The target is large ribosomal subunit protein uL10 from Saccharophagus degradans.

Target sequence: MAIRLEDKKAIVAEVNETAANALSLVVADARGVTVGAMDTLRKQARESGVRLQVVRNTLAKRAIEGTDFECVKDALVGPSIFGFSMEDPGAAARLFKDFAKEQSKFEIKALSVGGKLLEAGQIDALAKLPTLEQALGQLASVMIAPVTKLVRTFNEVPTKVTRVVAAVRDQKQDAA

Starting binder sequence: KKYKETYIMLMNHINEASKLTAKVEKEADKLLKEGKPEEADGLYIFIIIYHIKFFIKLKKHLQ

Folding the sequences together gives this model.
């Protein structure tokens, strides 16, 4: 019994650490999914940077306390598999959505990102979140807008600057 | 954990910068109609500096 308690504490600690570092969570019911299909899911998850964890609801509820994913607590009914997106916030959503298309018994139960609970129907919205690389591209796009506005002004400004530069240069030549 | 914090900082900045840019575009258009293009340029330069300050903050966070 003491070994079982320590094993439970280790599971809770592992899930809690994963949840603290994850960008998003998708929760699904995988009852009736074959071992072979689950092996395929696990392989695809490793390739996509998604951490899969199958955890009893009582342990899962304790593990997500104090994390952004605590809101999912009430949706934990029946056995659940957790897909945590570690780098790409949409990875678990895309993975679970595609897997659910192939596996009719795989049912998405809940989603969470940014401390908010999302319904299973909102999985497309989660799947479309930008990666870090895409977010950096968005930043670049937002930064270019004010520069583009200055370029329009530069068509008028070069004339004014040319006059000022010429006037300053003429002053220096006369003084010299 | 650092990756998650970096992502959140980036997305928050993009969202706030978009709001600021919308306000600046309105005010810049008004200044251009009033014949004050130098003041309109100052607003756009302010946005550029706003982004530079974020990059400094991000660099410090990553250290």
């Amino acid at each position: 019994m003491a070994i079982r308690l320590e094993d439970k504490k280790a599971i809770v600690a592992e899930v809690n650490e994963t949840a603290a570092n994850a960008l998003s969570l998708v929760v699904a019911d995988a009852r009736g999914v074959t071992v072979g299909a689950m092996d395929t899911l696990r392989k695809q998850a490793r390739e996509s940077g998604v951490r899969l964890q199958v955890v009893r609801n009582t342990l899962a509820k304790r593990a997500i306390e104090g994390t952004d994913f605590e809101c999912v607590k009430d949706a934990l009914v029946g056995p659940s598999i957790f897909g945590f997106s570690m780098e790409d916030p949409g990875a678990a959503a895309r993975l679970f959505k595609d897997f659910a298309k192939e596996q009719s018994k795989f049912e998405i139960k809940a989603l969470s990102v940014g401390g908010k609970l999302l319904e299973a129907g909102q999985i497309d919205a989660l799947a479309k979140l930008p990666t870090l690389e895409q977010a950096l591209g968005q930043l670049a796009s937002v930064m270019i807008a004010p520069v583009t506005k200055l370029v329009r002004t530069f068509n008028e400004v070069p004339t004014k600057v040319t006059r000022v530069v010429a006037a300053v240069r003429d002053q220096k030549q006369d003084a010299a | 954990k650092k990756y998650k914090e970096t992502y959140i900082m980036l997305m928050n900045h993009i969202n706030e910068a978009s709001k600021l840019t919308a306000k600046v575009e309105k005010e810049a258009d008004k200044l251009l109609k009033e014949g004050k293009p130098e003041e309109a340029d100052g607003l756009y330069i302010f946005i550029i500096i706003y982004h530079i300050k974020f990059f400094i903050k991000l660099k410090k966070h990553l250290q």

All structures and binding outcomes here are computed, not measured.

Problem: What happens with valine in place of the binder's Tyr7, methionine in place of Leu10 and tyrosine in place of His51?

Solution: The design ranks far worse than the start. Tyr7 lay against target Leu23, Pro89, Pro130 and Leu132, while Leu10 and His51 met a hydrophobic stretch of target helix. The variant cannot be placed reliably, and no single mutation can be blamed.

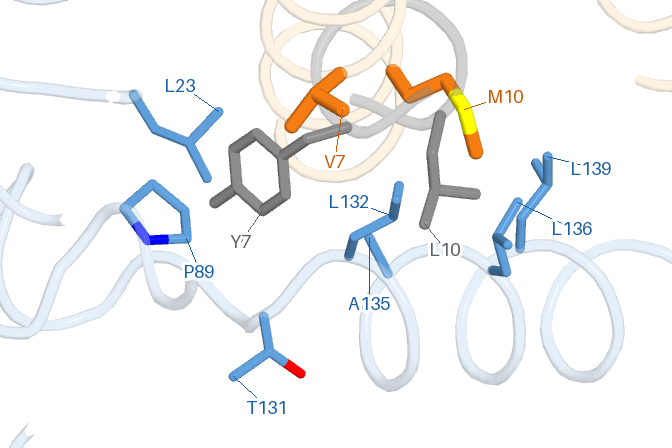
Valine in place of Tyr7 and methionine in place of Leu10 (old side chains gray, new orange), near target Leu23, Leu132 and Leu139 (blue). The close-ups each come from a single predicted structure, whose polar contacts are dashed; the text counts only contacts that most of the models share.

Problem: How does valine in place of Lys4, in the binder's first helix, fare?

Solution: It ranks slightly worse. Valine still touches target Asn21 and Leu23, but cannot reproduce lysine's salt bridge to Asp68 or its hydrogen bonds to the Ala20 and Ala22 backbone.

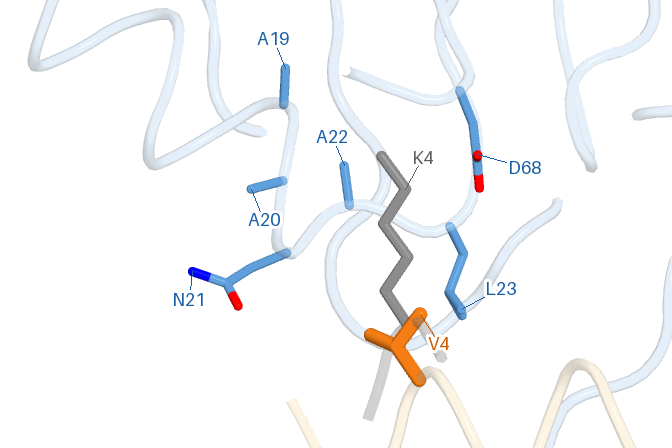
Valine in place of Lys4, near target Asn21, Leu23 and Asp68.

Problem: What about valine in place of Tyr3, with phenylalanine in place of both Lys4 and His13?

Solution: The combination is predicted to be damaging. His13 hardly reached the target, but Tyr3 hydrogen-bonded to the backbone of target Glu87. Losing that bond and those of Lys4 may matter, though the new arrangement is too uncertain to tell.

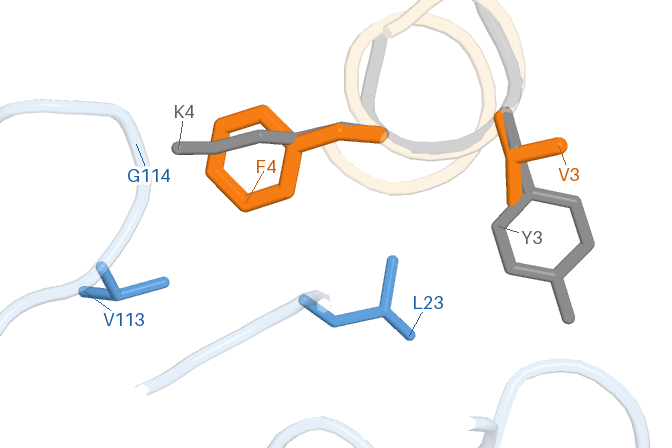
Phenylalanine in place of Lys4 and valine in place of Tyr3, near target Leu23, Val113 and Gly114, with the old binder overlaid on the new pose.

Problem: What does histidine in place of Ile14 do?

Solution: It is expected to reduce affinity. Isoleucine rested on target Ala135, Gln138 and Leu139. A polar ring probably suits this largely nonpolar patch less well, but no dependable structure emerges to confirm it.

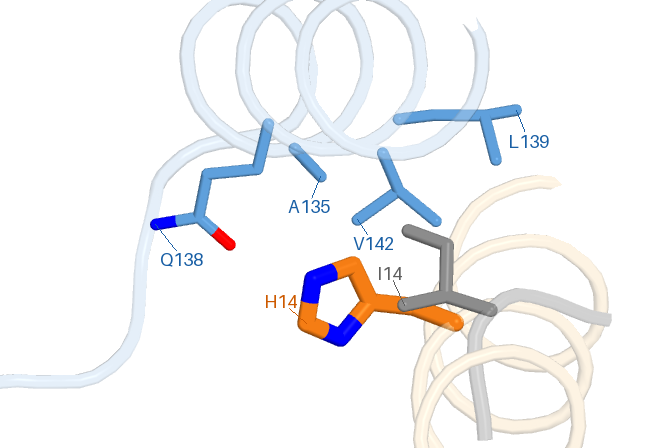
Histidine in place of Ile14, near target Ala135, Gln138 and Leu139.

Problem: What follows from phenylalanine in place of Ile8, methionine in place of Asp41 and leucine in place of Phe55?

Solution: This design ranks far better and replaces the start as the running best. Ile8 had no lasting contact, whereas Phe8 reaches target Leu23, Val113 and Gly114. On the binder's second helix, Met41 gives up a hydrogen bond to target Thr153 but adds Phe154, and Leu55 keeps target Met143 while losing Leu139. Burying more hydrophobic surface plausibly explains the joint gain.

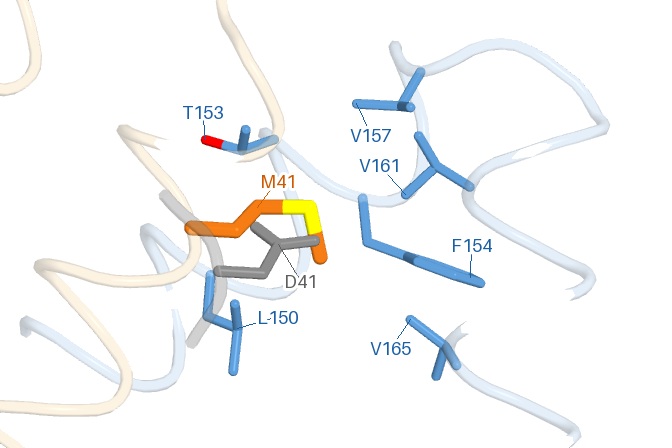
Methionine in place of Asp41, near target Leu150, Thr153 and Phe154.

Problem: How does the binder respond to tryptophan in place of both Tyr7 and Met41, with phenylalanine in place of Glu38?

Solution: The mutations are predicted to be tolerated without gain, so the running best stays. Trp7 retains the hydrogen bond to the backbone of target Pro130, and Trp41 adds target Val157, while Phe38 loses touch with target Val161. Gains and losses may cancel.

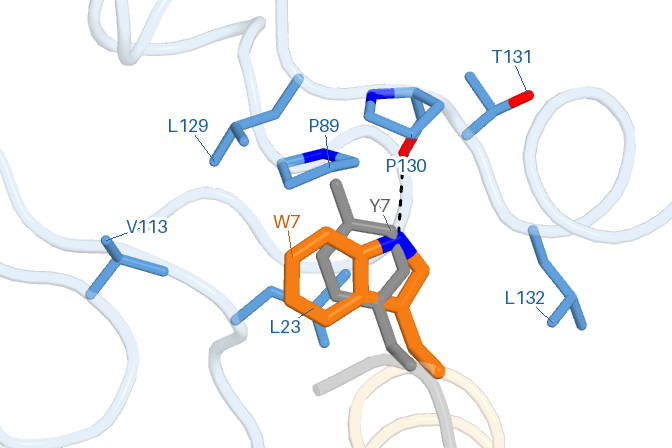
Tryptophan in place of Tyr7, near target Leu23, Pro89 and Pro130.

Problem: What comes of tryptophan in place of Ile14, glutamine in place of Glu25 and valine in place of Ile45?

Solution: Affinity is expected to fall sharply. Trp14 leaves target Ala135 and meets Gln138 and Val142, while binder Tyr7 and Leu10 lose their packing against target Pro130 and Leu139, respectively. Gln25 meets target Ala145, and Val45 keeps target Leu150. The bulky ring may displace the first helix, although its effect is not isolated.

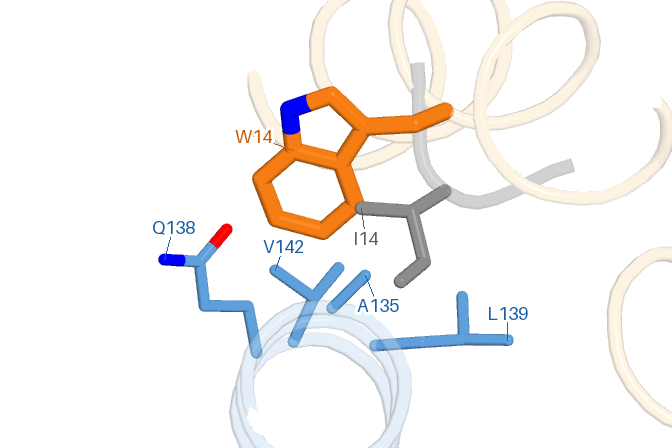
Tryptophan in place of Ile14, near target Ala135, Leu139 and Val142.

Problem: Where does a design rank with isoleucine in place of Leu10 and arginine in place of Ser18?

Solution: It ranks better and becomes the running best. Ile10 covers target Ala135, Leu136 and Leu139, as leucine did. Arg18 only grazes target Gln138 and Val142, and binder His51 gains a hydrogen bond to the Val142 backbone. These contacts do not reveal which mutation helps.

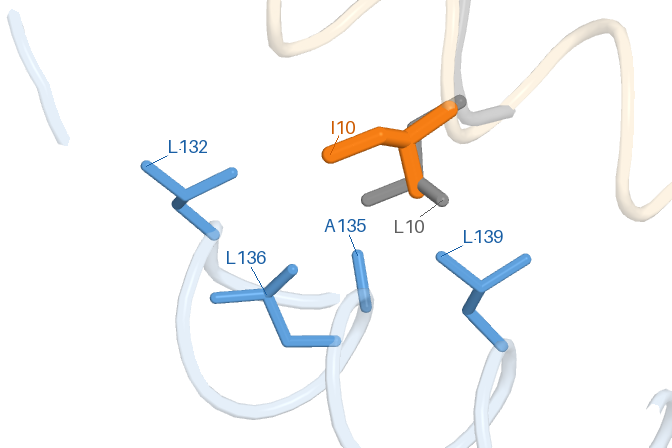
Isoleucine in place of Leu10, near target Ala135, Leu136 and Leu139.

Problem: And tryptophan in place of Ile10?

Solution: This mutation is predicted to be highly damaging. Tryptophan adds a hydrogen bond to the backbone of target Ala135 but leaves Leu136, and binder Met11, Ile14 and His51 each lose an interaction. The ring seems too large to fit without disturbing the surrounding interface.

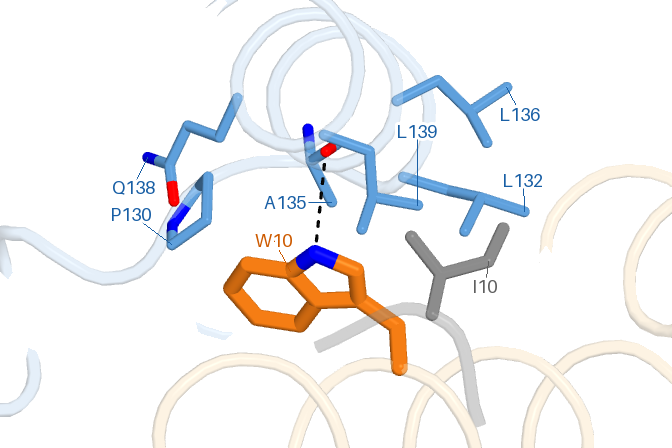
Tryptophan in place of Ile10, near target Pro130, Ala135 and Leu136.

Problem: What is the effect of tyrosine in place of both Lys1 and Phe8, with valine in place of Lys4?

Solution: The variant ranks worse. Tyr8 hydrogen-bonds to the backbone of target Leu23 and Gly114, but Tyr1 merely brushes the target, and Val4 again forfeits lysine's salt bridge and hydrogen bonds. The losses apparently outweigh the new bonds.

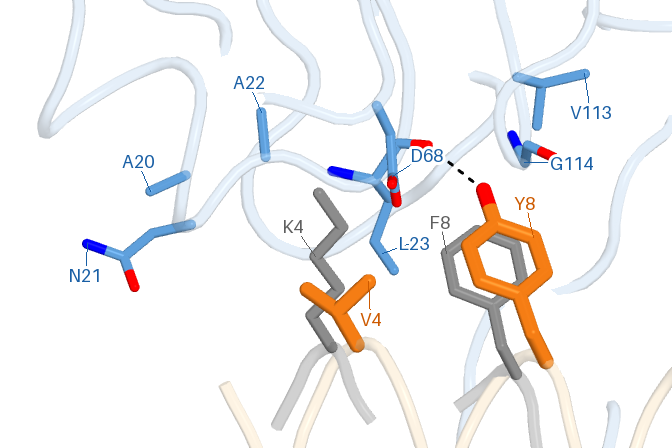
Valine in place of Lys4 and tyrosine in place of Phe8, near target Leu23, Asp68 and Gly114.

Problem: How do isoleucine in place of Phe8, glutamate in place of Tyr44 and leucine in place of Ile47 fare?

Solution: Together they are expected to reduce affinity. Glu44 keeps tyrosine's contacts with target Lys149 and Leu150, and Leu47 stays on target Pro146. Ile8, however, loses the patch that phenylalanine covered, and binder Lys4 loses some hydrogen bonds, so the cost may lie in the first helix.

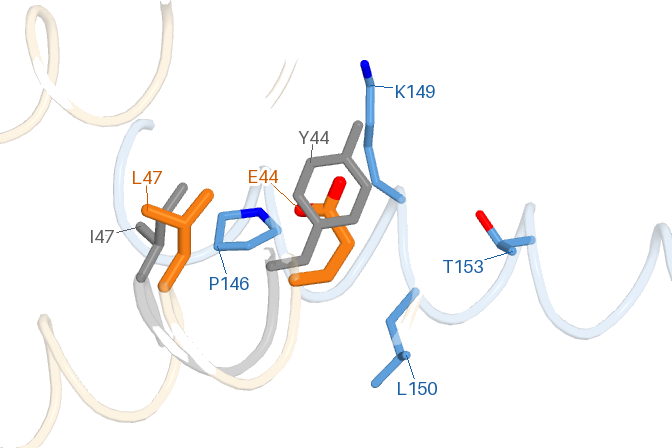
Glutamate in place of Tyr44 and leucine in place of Ile47, near target Pro146, Lys149 and Leu150.

Problem: What happens with leucine in place of Tyr7 and serine in place of Pro37?

Solution: The pair ranks far worse. Leu7 keeps target Pro89 and Leu132 but loses Leu23 and the hydrogen bond to Pro130. Ser37 trades contact with target Val157 for a hydrogen bond to Lys160. The earlier valine and tryptophan variants also suggest that position 7 needs a hydrogen-bonding ring, though it is never changed alone.

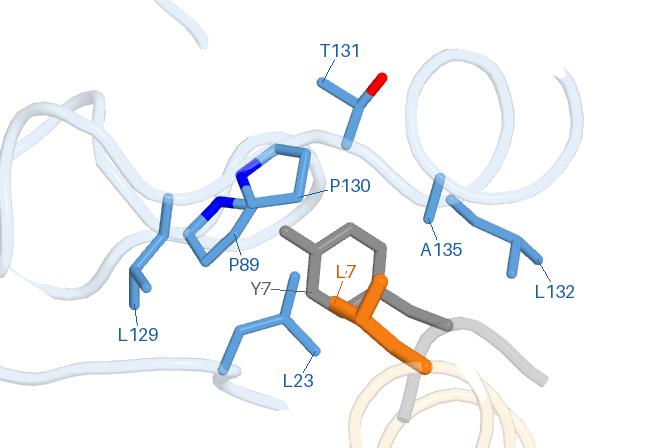
Leucine in place of Tyr7, near target Leu23, Pro89, Pro130 and Leu132.

Problem: What does leucine in place of Ile47 do by itself?

Solution: It ranks about the same and is not kept. Either side chain rests on target Pro146, which suggests that the earlier combination containing Leu47 suffered from its other mutations.

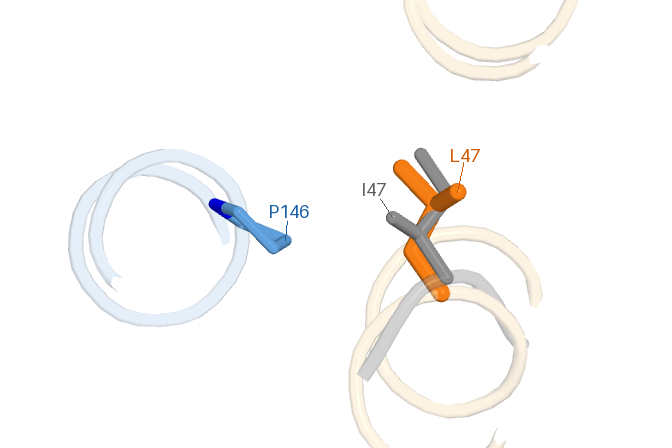
Leucine in place of Ile47, beside target Pro146.

Problem: What about serine in place of Lys1, at the binder's N-terminus?

Solution: Serine is expected to enhance affinity slightly and joins the running best. Packing against target Asn21 replaces a backbone hydrogen bond to the same residue, which does not obviously explain the gain.

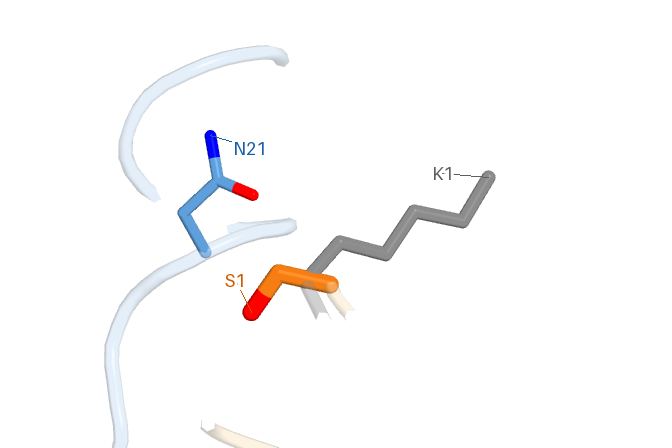
Serine in place of Lys1, beside target Asn21.

The best design overall carries Ser1, Phe8, Ile10, Arg18, Met41 and Leu55. It ranks far better than the start, and its interface is predicted with confidence.

Final binder sequence: SKYKETYFMIMNHINEARKLTAKVEKEADKLLKEGKPEEAMGLYIFIIIYHIKFLIKLKKHLQ

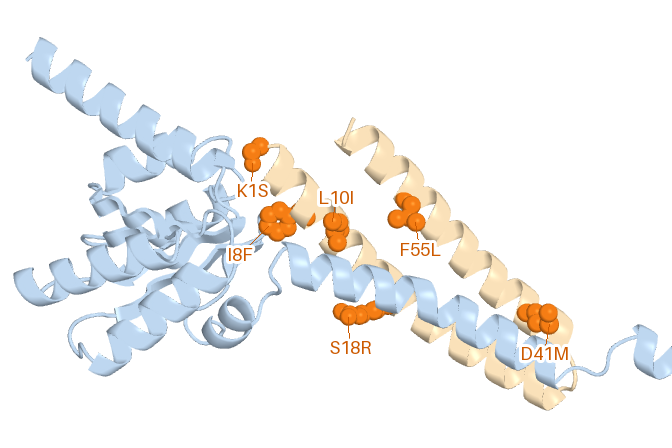
The final complex, with the target pale blue, the binder pale orange and side chains that differ from the start as orange spheres.

The predictions favor a mostly hydrophobic interface with polar anchors. On the binder's first helix, they favor aromatic rings at positions 3, 7 and 8 around target Leu23, with position 7 donating a hydrogen bond to the backbone of target Pro130. Lysine at position 4 adds a modest benefit, probably through target Asp68 and the backbone around Ala20. Positions 10 and 14 fare best with isoleucine against target Ala135 and Leu139.

On the second helix, the favored design lays Met41, Tyr44, Ile45, Ile47, Ile48, His51, Phe54 and Leu55 along the target from Leu139 to Phe154, with leucine equally acceptable at position 47. The predictions argue against tryptophan at position 10 and histidine at 14, and, less directly, against tryptophan at 14 and aliphatic side chains at 7 or 8.